# Mutating a minibinder against a bacterial oxidoreductase

The target is a bacterial SDR family NAD(P)-dependent oxidoreductase.

Target sequence: MSAFDNKICLITGAGSGIGRAMAVGFAKAGARVVACDVNEESARRTAADIGAAALAVTADIGDEAAVAALVGTAIDAHGRIDVLCNNAGIMDTMALPADITLAEWDRVLRVNLTGTFLVTHAVLPHLLRQGGGAIVNTASEAGIRGGAAGAAYTASKHGVVGLTKSVAWAHAKDGIRCNAILPGPTMTGIADGRWTAAGQRPDSILGKKHEPHERCR

Starting binder, 92 residues: SDEIDTEILLNSNEDGEFFYVKFKATFDENGKVKKLKVSISDDDDEFDLDLDFDDDFDDFDKDFLDIFFAIVFPADGRDKEEVKDYLEELGR

Every structure and outcome here is a computer prediction, with no laboratory measurement behind it.

## Step 1: D2L/L10R/E14Q

What happens to binding if we make D2L/L10R/E14Q in the starting binder?

Result: Predicted binding gets weaker. On the binder's first strand, L2 gains packing against target I190, while R10 rests on target N179 as leucine did. Loop residue 14 stays peripheral. The pose shifts and binder F18 loses target T164, but no single mutation can be blamed. The starting design remains the template, the best design so far.

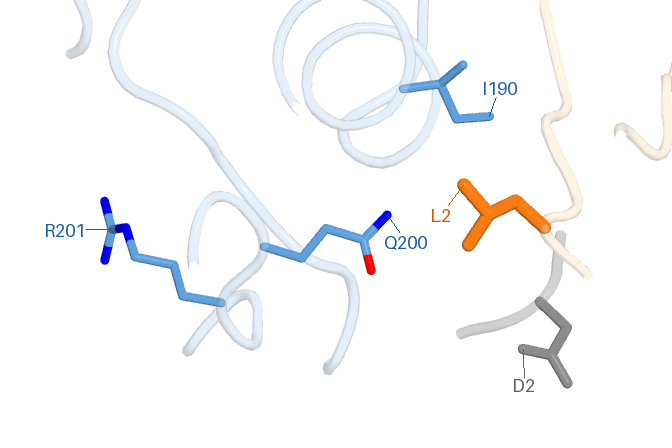
D2L near target I190, Q200 and R201, with the old side chain gray, the new one orange and target residues blue. Throughout, dashed lines are the polar contacts of just the one model drawn; only those that persist from model to model count as bonds in the text.

## Step 2: P74D

Does P74D leave the binder gripping the target better or worse than the template?

Result: Neither; modelled binding looks about equal. This loop position makes no steady target contact as proline or aspartate. A shifted pose lets binder N11 hydrogen-bond to target R177, without evident benefit. We keep the template.

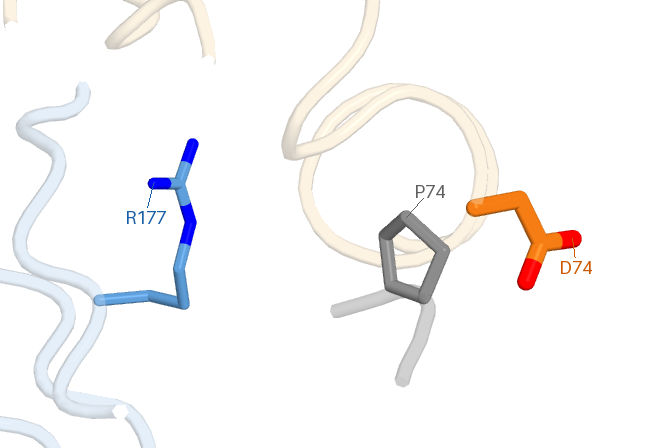
P74D with target R177.

## Step 3: Y20F/F27M

How does Y20F/F27M fare against the target?

Result: About as well as the template, by prediction. Both positions lie on the second strand. Residue 20 only grazes target I144 with or without its hydroxyl, and M27 brushes target R194 where phenylalanine had no steady partner. Such marginal contacts probably matter little, and neither mutation is kept.

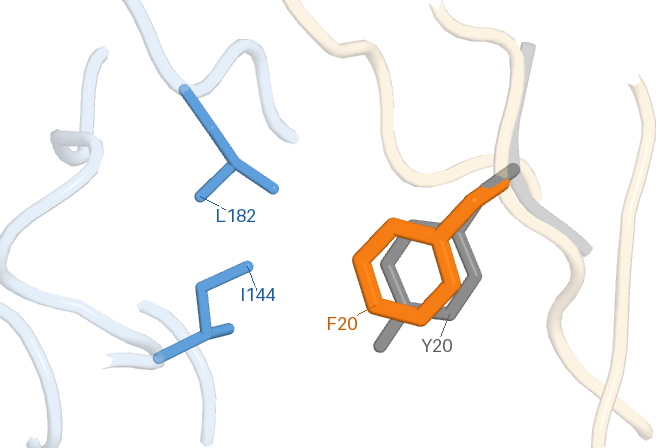
Y20F beside target I144 and L182.

## Step 4: I8V/F18Y

Does I8V/F18Y improve or worsen binding?

Result: The pair is computed to be roughly neutral. On the first strand, V8 settles against target I181, which isoleucine only skimmed. On the second, F18 lay across target T164, K165 and A168, while Y18 retains only K165. The gain and loss may offset each other. The template stays.

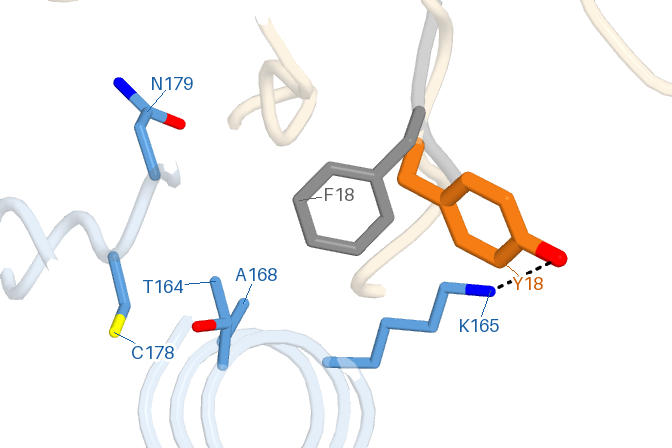
F18Y beside target T164, K165 and A168.

## Step 5: F73L

What happens to binding with F73L?

Result: Predicted binding is roughly unchanged. F73, on the binder's helix, sits among target F4, F26, C85 and V136. Leucine gives up C85 but holds the rest, suggesting that this greasy pocket does not require a ring. F73 stays.

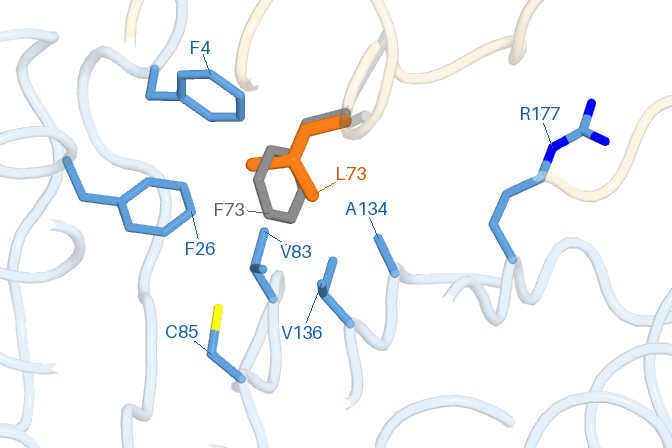
F73L among target F4, F26, C85 and V136.

## Step 6: L9P

Is binding better or worse with L9P?

Result: Far worse in the prediction. L9 packs against target A180 and shares a backbone hydrogen bond with it, helping pair the binder's first strand with a target strand. Proline lacks a backbone NH and fits strands poorly, so it probably disrupts that pairing. The variant yields no reliable pose and is dropped.

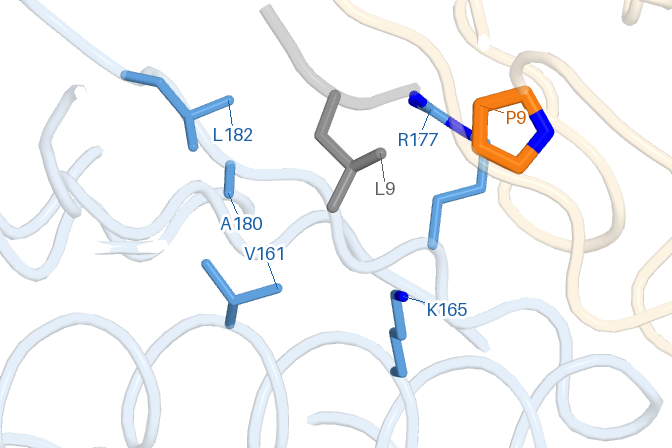
L9P laid onto the earlier design's pose, near target V161, K165 and A180.

## Step 7: F27Y/F69Y

How does F27Y/F69Y compare with the template?

Result: It is expected to bind about equally. On the second strand, Y27 finds a partner in target W195. On the helix, F69 lay against target G25 and F26; Y69 packs against F4 and F26 and hydrogen-bonds to the backbone of G25 and F26. The added contacts bring no clear gain, so the template stands.

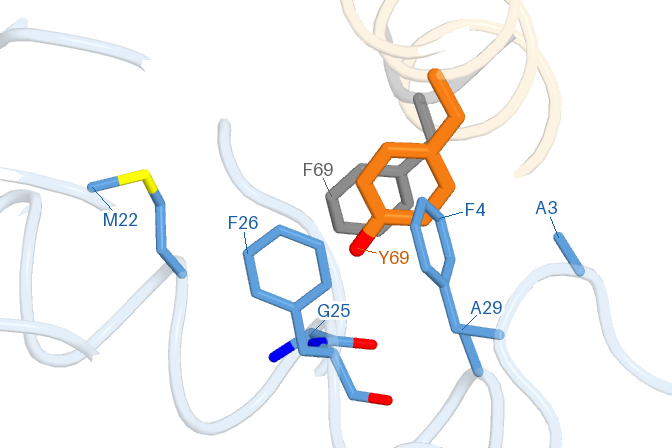
F69Y near target F4, G25 and F26.

## Step 8: D15M/F73W

Does D15M/F73W help or hurt binding?

Result: It hurts, according to the prediction. Loop residue 15 grazes target W169 before and after. W73 keeps target F4 and F26 but trades C85 and V136 for K7, V83 and A134. Tryptophan may be too large for a pocket that accepts leucine and phenylalanine, though D15M could contribute. Both are discarded.

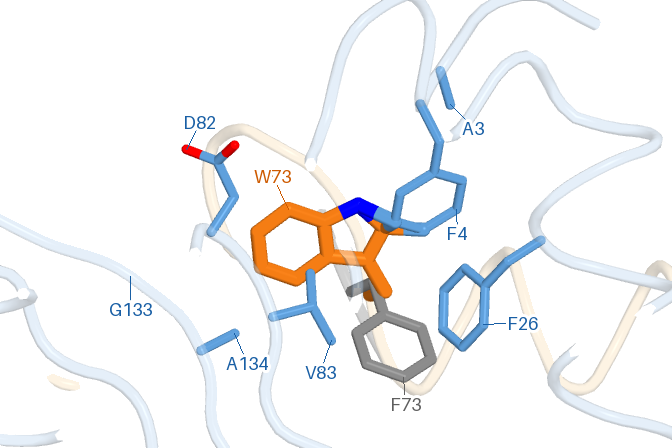
F73W among target F4, F26, V83 and A134.

## Step 9: F18K

What does F18K do to binding?

Result: Predicted binding gets much weaker. F18 covers T164, K165 and A168 on a target helix, and with lysine no dependable pose emerges. Losing the broad ring while bringing a positive charge toward target K165 is a plausible cause. F18 stays.

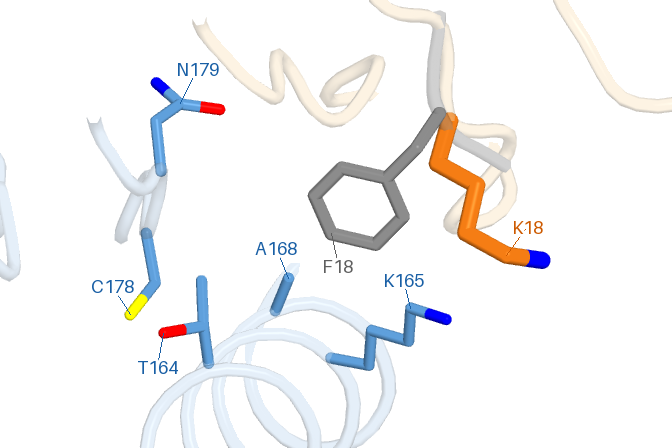
F18K with target T164, K165 and A168.

## Step 10: T6V

Does T6V leave binding better or worse?

Result: Better, as modelled. T6, on the first strand, only skims target L182, P183 and G184. Valine replaces its hydroxyl with a methyl and packs against target I181, P183 and L206, a nonpolar patch that likely prefers the greasier side chain. The pose shifts, and binder F69 reaches target F4. T6V joins the template.

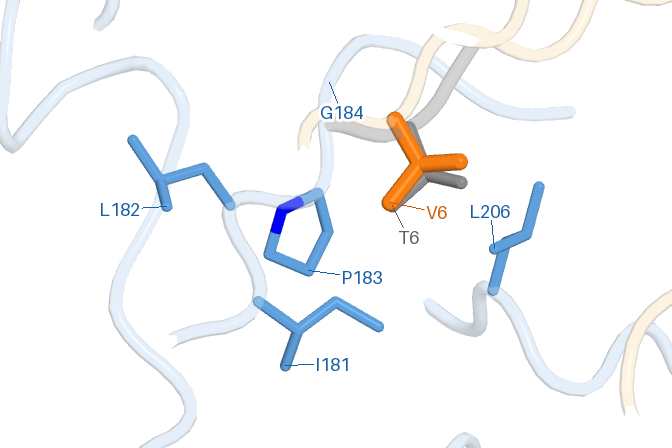
T6V among target I181, P183 and L206.

## Step 11: L9K

How does L9K fare against the target?

Result: Its predicted binding is far worse. In the current template, L9 packs against target K165 and A180. Lysine keeps the backbone bond to A180 but packs against target V161 and K165, putting two positive charges close together. Repulsion is a likely cause, and together with L9P this suggests that both backbone and side chain matter here. L9 stays.

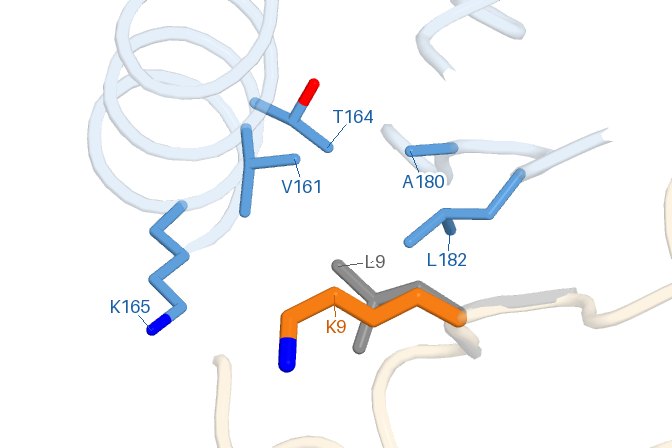
L9K near target V161, K165 and A180.

## Step 12: D2I/E7I/F68M

Does D2I/E7I/F68M improve or worsen binding?

Result: It improves computed binding. On the first strand, I2 packs against target W195 and A197, where aspartate had no steady contact. I7 gives up glutamate's salt bridge to target R145 but keeps the backbone bond to target L182. On the helix, M68 holds target I181 as phenylalanine did and adds M22.

Extra nonpolar packing may outweigh the lost salt bridge, but the pose also shifts and the credit cannot be divided. All three mutations enter the template.

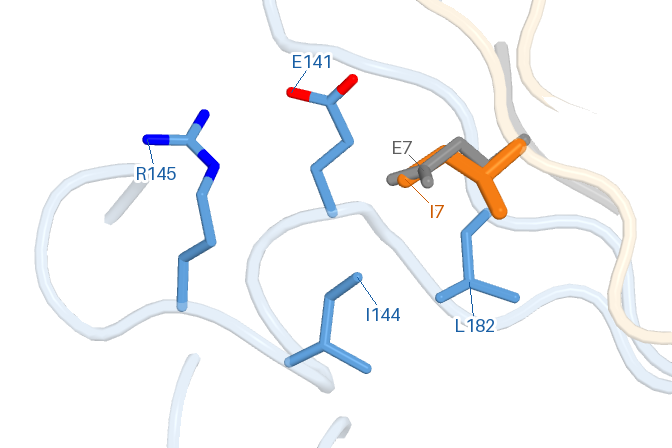
E7I beside target E141, R145 and L182.

## Step 13: D58E

What happens to binding if we go with D58E?

Result: Very little, the prediction says. The mutation lengthens an acidic loop residue that has no steady target contact in either form. Binder I4 loses target T186 at no apparent cost. We keep D58.

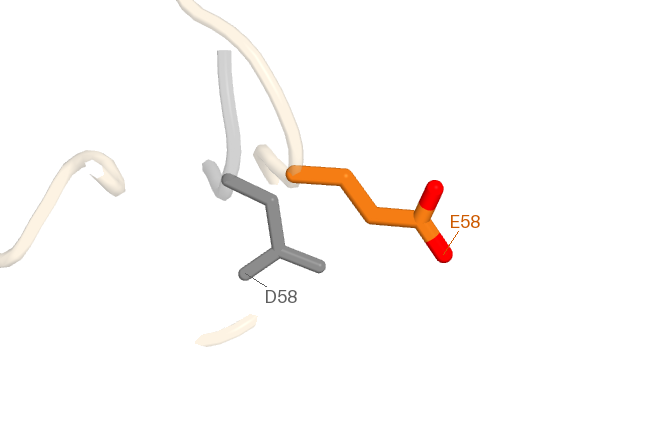
D58E, with no target residue close enough to draw.

## Step 14: D15N

Is the binder better or worse off with D15N?

Result: Neither; expected binding is about the same. Asparagine removes the charge but, like aspartate, only brushes target W169. This loop position seems to contribute little, and the template is unchanged.

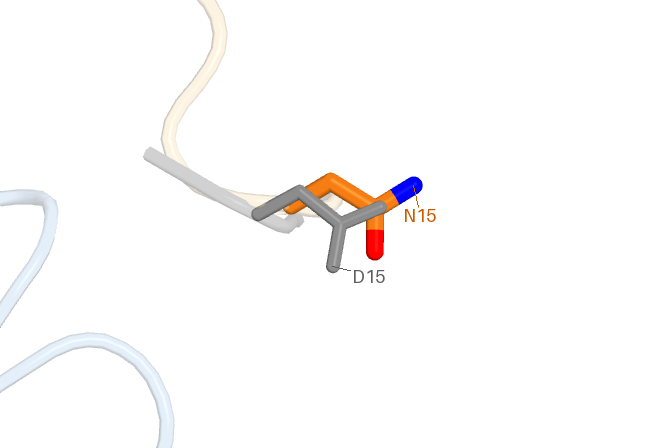
D15N, with no target residue near enough to show.

## Step 15: V72W/G77Y

How does V72W/G77Y measure up to the template?

Result: It fares worse in the model. On the helix, W72 keeps valine's packing against target V136 and backbone bond to N179, and adds target M22 and I181. Loop residue 77 only grazes target R177 either way. Elsewhere, binder V6 loses target P183 and binder F64 loses target M187. The added bulk may unsettle these contacts, though neither mutation is tested alone. Both are dropped.

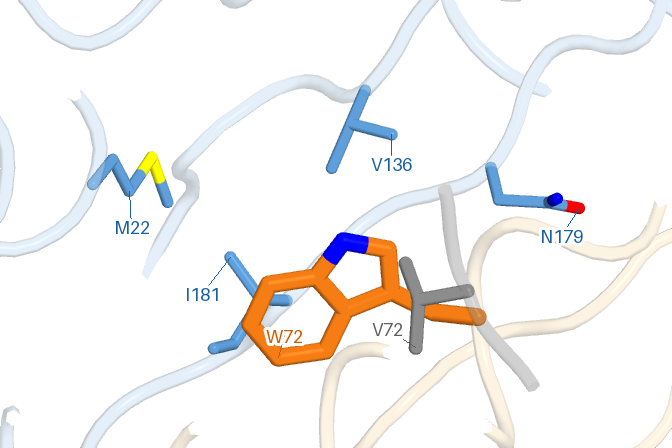
V72W among target M22, V136, N179 and I181.

## Step 16: F18W/A70V

Does F18W/A70V strengthen or weaken binding?

Result: It strengthens predicted binding. W18 covers the same target residues as phenylalanine, T164, K165 and A168, with a larger ring. Helix residue 70 has no steady target contact before or after. Binder V72 and P74 lose backbone hydrogen bonds to target N179 and R177, respectively. Broader coverage by tryptophan is a plausible reason for the gain, but the contacts do not settle it and A70V may act indirectly. Both are carried forward.

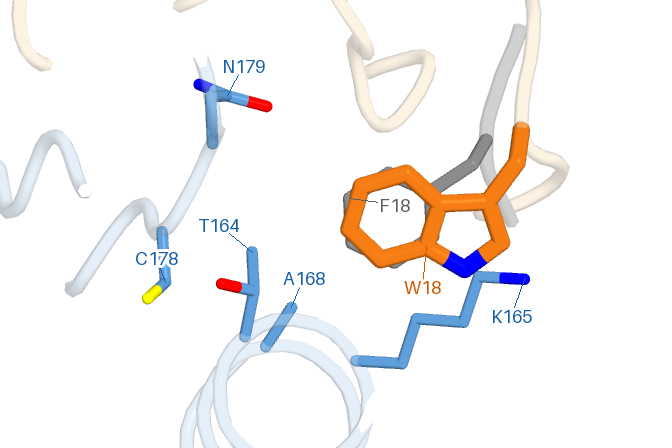
F18W against target T164, K165 and A168.

## The resulting design

The best design carries D2I/T6V/E7I/F18W/F68M/A70V. It is predicted to bind far better than the start, with a confidently modelled interface.

Final sequence: SIEIDVIILLNSNEDGEWFYVKFKATFDENGKVKKLKVSISDDDDEFDLDLDFDDDFDDFDKDFLDIMFVIVFPADGRDKEEVKDYLEELGR

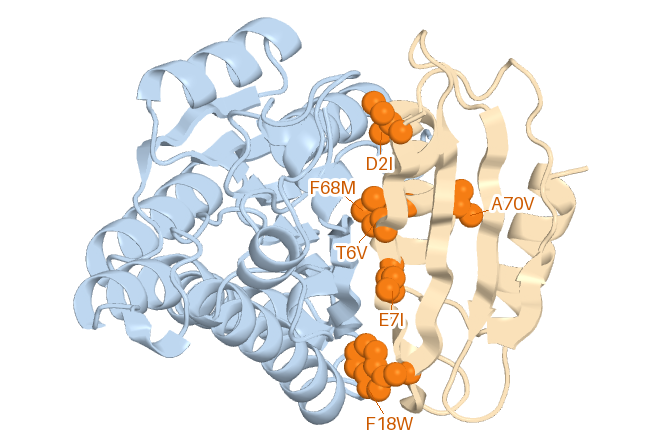
The whole final complex, with the target pale blue, the binder pale orange and side chains that differ from the start as orange spheres.

## What this target wants from a binder

The predictions favor a binder strand paired along the target's, with backbone bonds from binder positions 5, 7, 9 and 11 to target G184, L182, A180 and N179/R177. Its key side chains are nonpolar: I4 against target M187 and I190, V6 against P183, and L9 against A180. Valine at 6 is the only mutation shown to improve predicted binding alone. Isoleucines at 2 and 7 come from a favorable combination, so the salt bridge to target R145 appears dispensable.

Position 18 favors an aromatic ring over target T164, K165 and A168, with tryptophan in the best design. The binder's helix supplies hydrophobic packing: M68 against target I181, F69 against G25 and F26, V72 against V136, and phenylalanine or leucine at 73 against F4, F26 and V136.

The predictions argue against proline at 9 and against lysine at 9 or 18, both near target K165. Tryptophan at 72 or 73 also looks risky, though each is tested only alongside another mutation. The single changes tried at loop positions 15, 58 and 74 make little predicted difference.